Engineer: The target is the CSD domain of human calcium-regulated heat-stable protein 1.

Target sequence: VYKGVCKCFCRSKGHGFITPADGGPDIFLHISDVEGEYVPVEGDEVTYKMCSIPPKNEKLQAVEVVIT

Starting minibinder: SMAAEIAAARRFAERAPRKLRRYVRRLRKDGESFELVESAFLGVGAYYLDHFRSYYEEYPGEPFEEILEGYRRHFREILAELRRSQ

A model of the two together, with the target as the first chain:
Amino acid sequence: VYKGVCKCFCRSKGHGFITPADGGPDIFLHISDVEGEYVPVEGDEVTYKMCSIPPKNEKLQAVEVVIT
Amino acid sequence: SMAAEIAAARRFAERAPRKLRRYVRRLRKDGESFELVESAFLGVGAYYLDHFRSYYEEYPGEPFEEILEGYRRHFREILAELRRSQ
Repeated sequence: VYKGVCKCFCRSKGHGFITPADGGPDIFLHISDVEGEYVPVEGDEVTYKMCSIPPKNEKLQAVEVVIT
Repeated sequence: SMAAEIAAARRFAERAPRKLRRYVRRLRKDGESFELVESAFLGVGAYYLDHFRSYYEEYPGEPFEEILEGYRRHFREILAELRRSQ
């Protein structure tokens, strides 16, 4: 489980980015991978797992995203 | 394997409409304009559709085509419901 902060989230597009707590590049966040009905906002502290995007598995995105 | 990919695609197609309705419901509950809610619906729907295209490009033909058409049908039905509820 990774920790980060929601950098931005566009409600009209349903996606945004997380700034990882450990550094490194921002990781893509899609609303379909946020647990529950809460919509992330900039500054939210989150936990997440990383998963490759099937079927090619060439890109990573955040999954099981939980606002803490 | 191809069988595992097919099973994953079917599971995603069964769950995607439910997730899309949930997001739309939350935006409406938050008081967002119909225009924003419709834009979000279309955008999230396109994201799911692109996901299915990735499977189809790897494994063209049945059953991925059947799964994709089923999703498109559900998507159109939900869109029609959303527009009627305005």

Analyst: All structures and outcomes here are computational predictions, not measurements.

Engineer: Compared with the starting template, does Y23V/S39Y/Y55K improve binding?

Analyst: No, predicted binding declines sharply. In the template, binder Tyr23 hydrogen-bonds to the backbone of target Arg11 and rests against Gly14, Ile31 and Val39. Binder Ser39 grazes target Ser12, and binder Tyr55 lies on target Pro54. The variant cannot be placed reliably. Losing the aromatic rings at 23 and 55 may hurt, but no swap can be singled out.

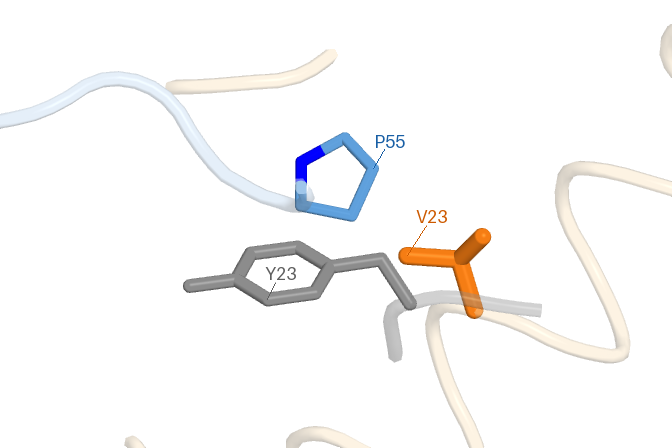
Y23V with target Pro55, the old binder laid onto the new pose; close-ups show the old side chain gray, the new one orange and target residues blue. In every panel, a dashed line is a polar contact in that particular model; a bond that most other predictions lack is treated as absent in the text.

Engineer: Should A40W/Y48T go into affinity maturation?

Analyst: No, it is predicted to undermine binding severely. On the binder's second helix, Ala40 sits against target Ser12, their backbones hydrogen-bonded, while Tyr48 leans on target Ser32. No dependable complex emerges after the swaps. Tryptophan may be too bulky for so close an approach, though Thr48 could contribute.

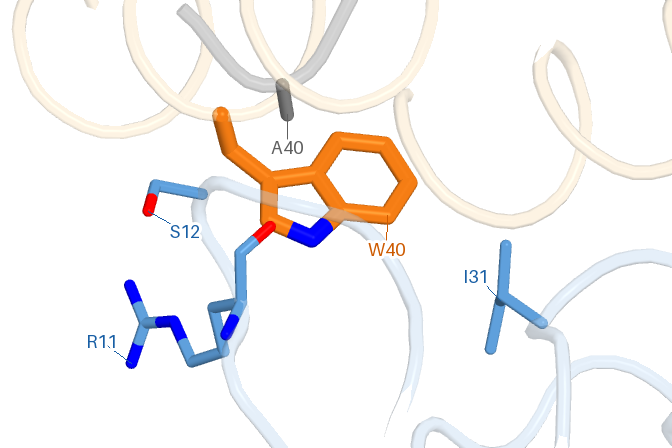
A40W with target Arg11, Ser12 and Ile31.

Engineer: Does Y23F impair binding?

Analyst: Yes, predicted binding is impaired. Phenylalanine keeps the ring at this first-helix position but lacks the hydroxyl that bonds to the backbone of target Arg11. That bond may matter in this template, although the variant's placement is too uncertain to tell.

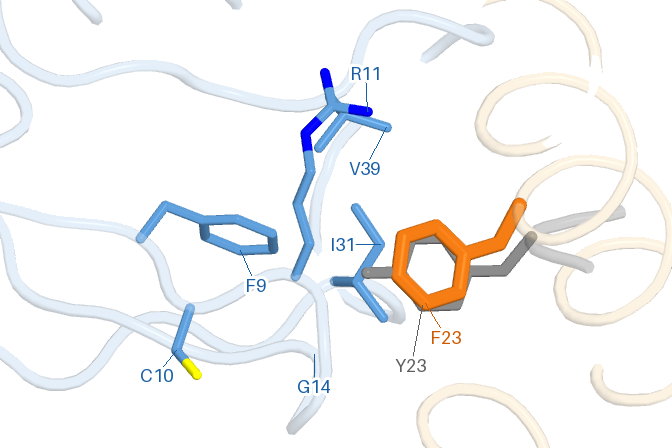
Y23F with target Phe9, Arg11, Gly14, Ile31 and Val39.

Engineer: Would Y55W make the binder better?

Analyst: Probably, yes; modelled binding improves. On the binder's second helix, Tyr55 lies against target Pro54, whereas Trp55 meets target Pro55. Aromatic faces pair well with proline rings, and the broader indole may cover this loop better. This variant becomes the template.

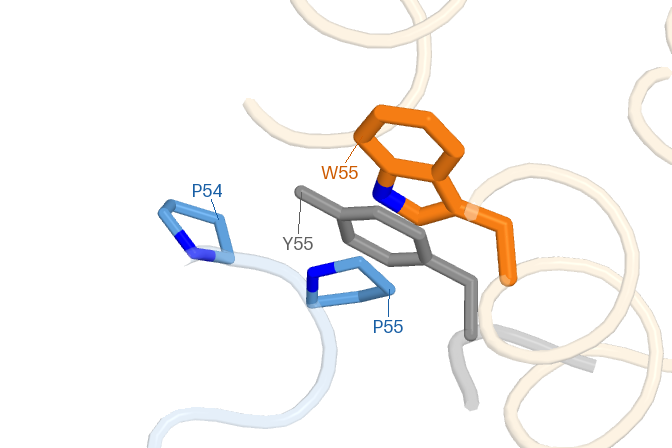
Y55W with target Pro54 and Pro55.

Engineer: Determine whether binding rises after S54D.

Analyst: It rises in the prediction. Binder Ser54 touches target Pro55; aspartate keeps that contact and also reaches Lys56. A negative charge near that lysine plausibly helps. The template now carries S54D/Y55W.

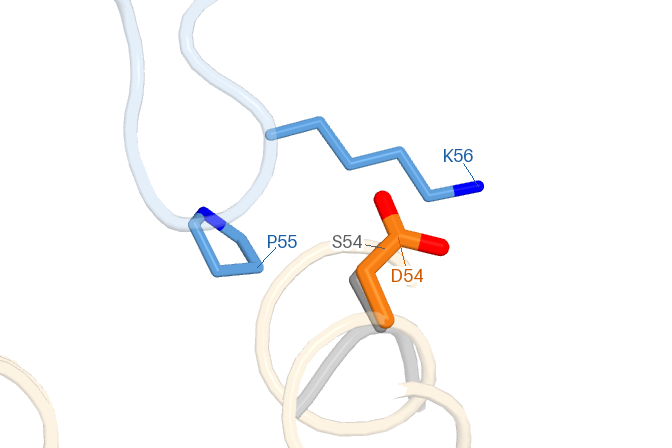
S54D with target Pro55 and Lys56.

Engineer: Does A40Q/Y47Q improve on that template?

Analyst: No, computed binding declines steeply. Before the swaps, binder Ala40 fits against target Ser12, and binder Tyr47 rests on target His30 while hydrogen-bonding to Gln61. Glutamine adds bulk at the first site and removes a ring at the second. Either could hurt, and the variant has no trustworthy pose to inspect.

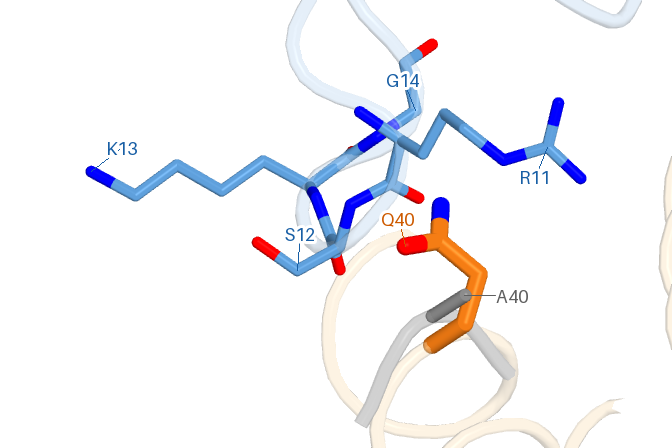
A40Q with target Arg11, Ser12, Lys13 and Gly14.

Engineer: Should K19L/D30W/L36K be carried forward?

Analyst: No, it is expected to weaken binding greatly. Binder Lys19 hydrogen-bonds to the backbone of target Ser32, binder Asp30 forms a salt bridge with target Arg11, and binder Leu36 covers target Arg11 and Ser12. The new contacts are unresolved, but Leu19 and Trp30 cannot reproduce those polar links, and Lys36 may repel the arginine.

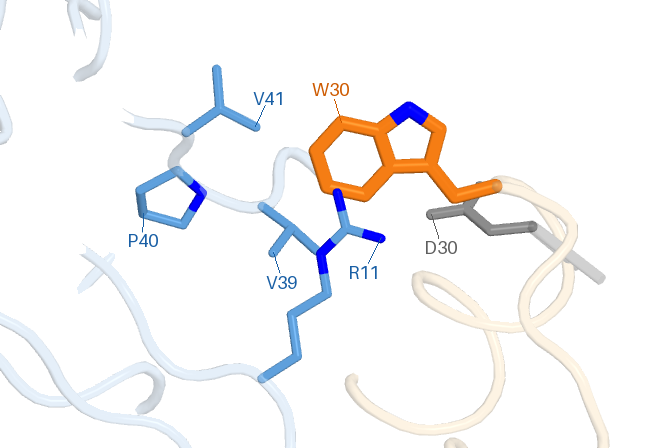
D30W with target Arg11, Val39, Pro40 and Val41.

Engineer: Does A40Q alone impair binding?

Analyst: Yes, predicted binding is badly impaired. Even with binder Tyr47 retained, no convincing arrangement forms. Alanine's small methyl group probably lets the binder backbone get close enough to bond with target Ser12, whereas glutamine would crowd that loop.

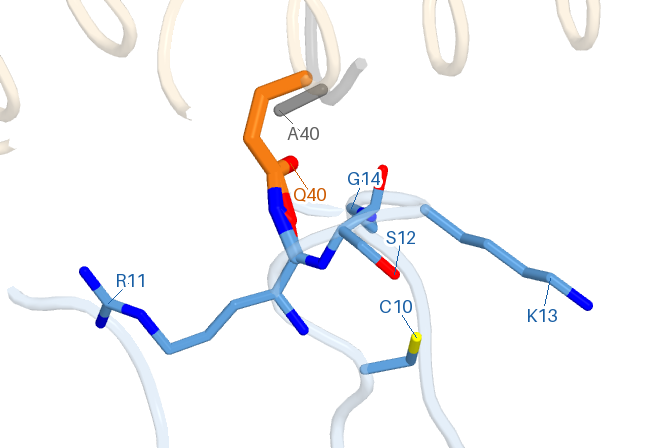
A40Q with the target segment from Cys10 to Gly14.

Engineer: Would D30Y make a better binder?

Analyst: Probably not; the prediction looks worse. On the first helix, Tyr30 contacts target Arg11 and Val39 and bonds to the latter's backbone, but Asp30's salt bridge is gone. Binder Arg26 trades its backbone bond with target Glu37 for a salt bridge, and binder Ser39 loses a bond to target Ser12. The added contacts apparently cannot repay the losses.

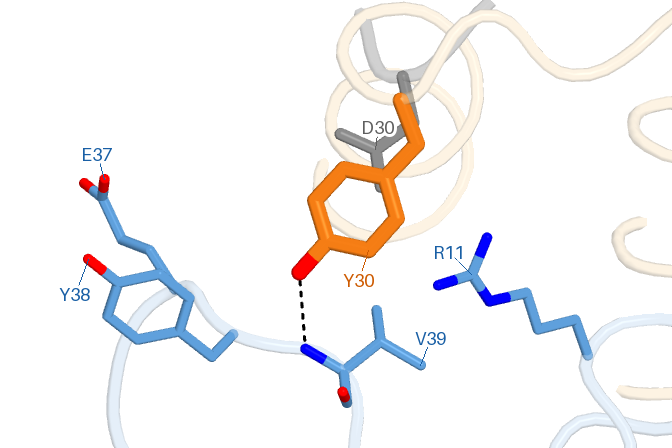
D30Y with target Arg11, Glu37, Tyr38 and Val39.

Engineer: Does binding rise after W55Y?

Analyst: No, modelled binding falls. In the current template, binder Trp55 spans target Pro54 and Pro55, while tyrosine reaches only Pro55. Binder Val44 also loses touch with target Ile31. Binder Asp54 and Glu57 gain salt bridges to target Lys56, yet the wider packing seems to matter more.

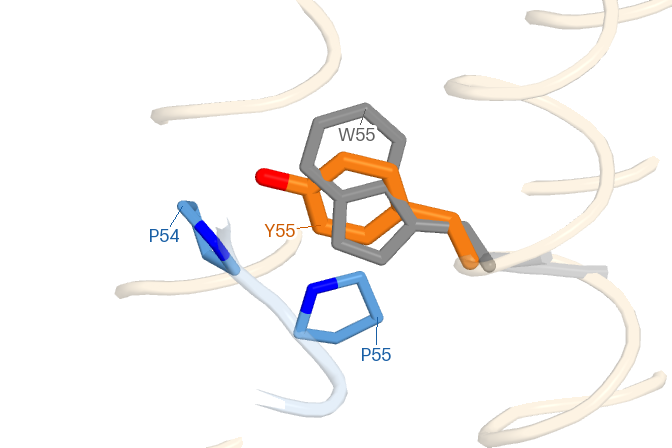
W55Y with target Pro54 and Pro55.

Engineer: Against the template, does Y23S improve binding?

Analyst: No, predicted binding drops a long way, and the binder's position becomes uncertain. Serine has a hydroxyl, but is probably too short to reach the backbone of target Arg11 or fill the ring's space beside Gly14, Ile31 and Val39.

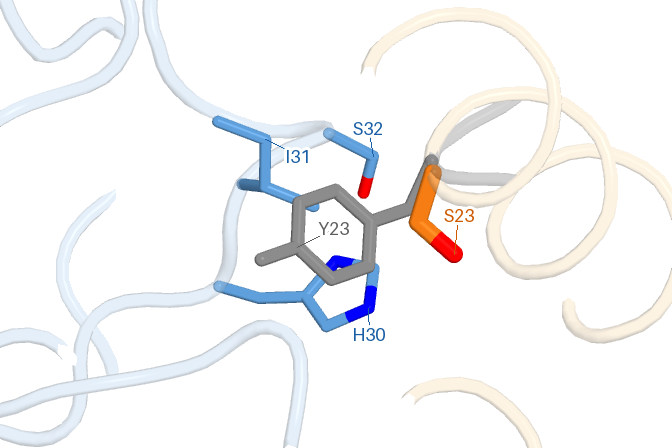
Y23S with target His30, Ile31 and Ser32, the old binder laid onto the new pose.

Engineer: Should Y23F/G43S/Y48H go into affinity maturation?

Analyst: Yes, it is predicted to boost binding. Binder Phe23 gives up the hydrogen bond but nestles among target Arg11, Gly14, Ile31 and Val39. Binder Ser43 meets target Lys13, where glycine has no steady partner, and binder His48 hydrogen-bonds to target Ser32, where tyrosine only packs. Binder Glu5 also gains contact with target Pro55. Since Y23F alone hurts the starting design, the accompanying or earlier swaps may compensate, but none is isolated. All three join the template.

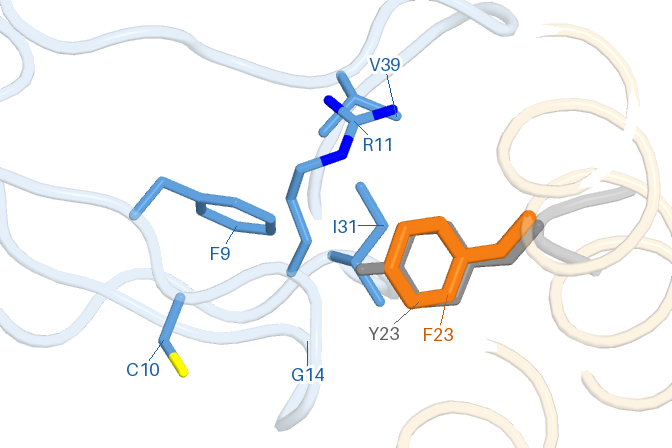
Y23F with target Phe9, Cys10, Arg11, Gly14, Ile31 and Val39.

Engineer: Does R22A/S39A/V44A impair binding?

Analyst: Yes, computed binding is weaker. Binder Ala22 still touches target Glu37, as arginine does. However, binder Ala39 loses serine's bond to the backbone of target Ser12, and binder Ala44 only brushes target His30 and Ile31, where valine fits closely. Binder Arg15 gains links to target Ser32 and Asp33, and binder Lys19 shifts from target Ser32 to Gly36. The losses at 39 and 44 are plausible causes, though their shares are unknown.

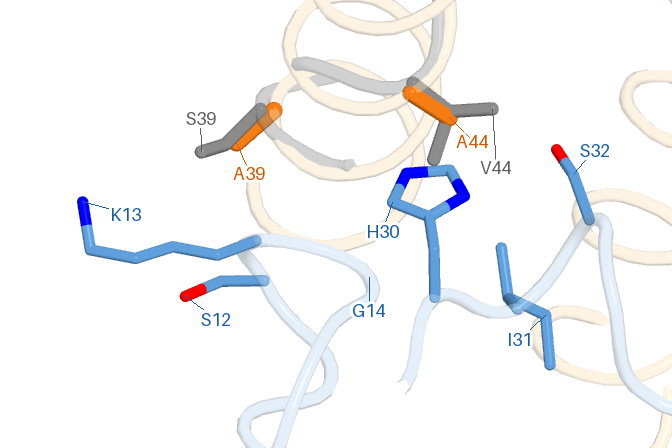
S39A/V44A with target Ser12, Lys13, His30 and Ile31.

Engineer: Would R26V make the binder better?

Analyst: Probably not; predicted binding looks about the same. Binder Arg26 bonds to the backbone of target Glu37 and leans on Tyr38, whereas valine settles against target Val39. New bonds from binder Arg22 to the backbones of target Ile31 and Val34 may offset the loss, along with a salt bridge from binder Arg25 to target Glu37. The template keeps Arg26.

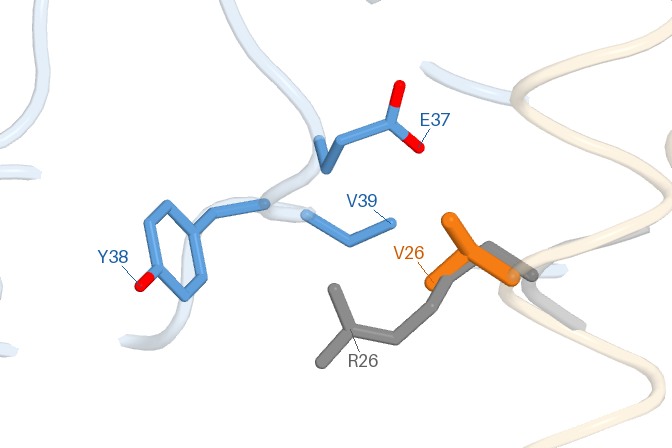
R26V with target Glu37, Tyr38 and Val39.

Engineer: Determine whether binding rises after H51R/D54Q.

Analyst: It rises slightly in the prediction. Binder His51 skims the target loop from Ile53 to Pro55; the longer arginine lies against Ile53 and bonds to Pro54's backbone. Binder Gln54 stays on target Pro55 but forfeits aspartate's salt bridge to Lys56, and binder Lys19 loses its bond to target Ser32. Arginine's reach may narrowly outweigh those costs, though the swaps are not separated. Both enter the template.

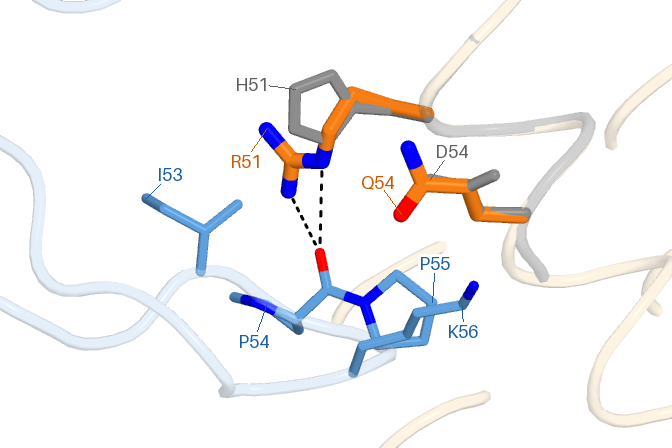
H51R/D54Q with target Ile53, Pro54, Pro55 and Lys56.

Engineer: Which design is best overall?

Analyst: The one carrying Y23F/G43S/Y48H/H51R/S54Q/Y55W relative to the start. Its interface is confidently modelled and its predicted binding is far better.

Final sequence: SMAAEIAAARRFAERAPRKLRRFVRRLRKDGESFELVESAFLSVGAYHLDRFRQWYEEYPGEPFEEILEGYRRHFREILAELRRSQ

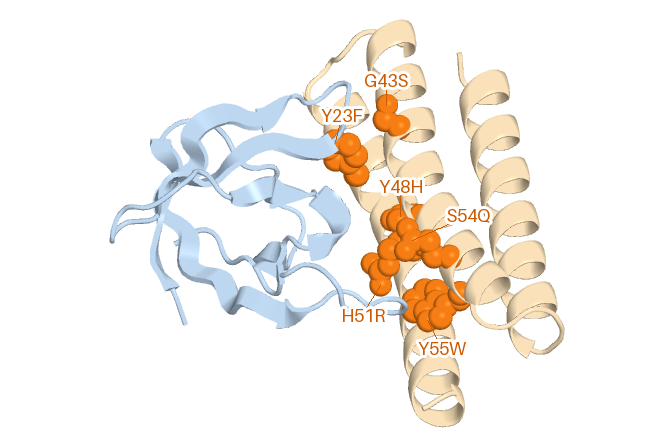
The final complex, target pale blue and binder pale orange, with side chains that differ from the start as orange spheres.

Engineer: What does this target want from a binder?

Analyst: On the binder's first helix, the predictions favor an aromatic ring at 23 against target Gly14, Ile31 and Val39: tyrosine in the starting context, or phenylalanine alongside binder Ser43 and His48. Around target Arg11, they favor acidic partners and nonpolar cover, supplied by binder Asp30, Glu32, Leu27 and Leu36, though of these only Asp30 is varied alone.

On the second helix, they favor a small alanine at 40 beside target Ser12 and a broad tryptophan at 55 over target Pro54 and Pro55. The best design also keeps Val44 and Tyr47 against target His30, with hydrogen-bonding side chains at 39, 48 and 51. At 54, aspartate beats serine, and glutamine serves when paired with Arg51. Position 26 tolerates valine. The predictions argue against bulk at 40, a small residue at 23, and trading the charge at 30 for an aromatic ring.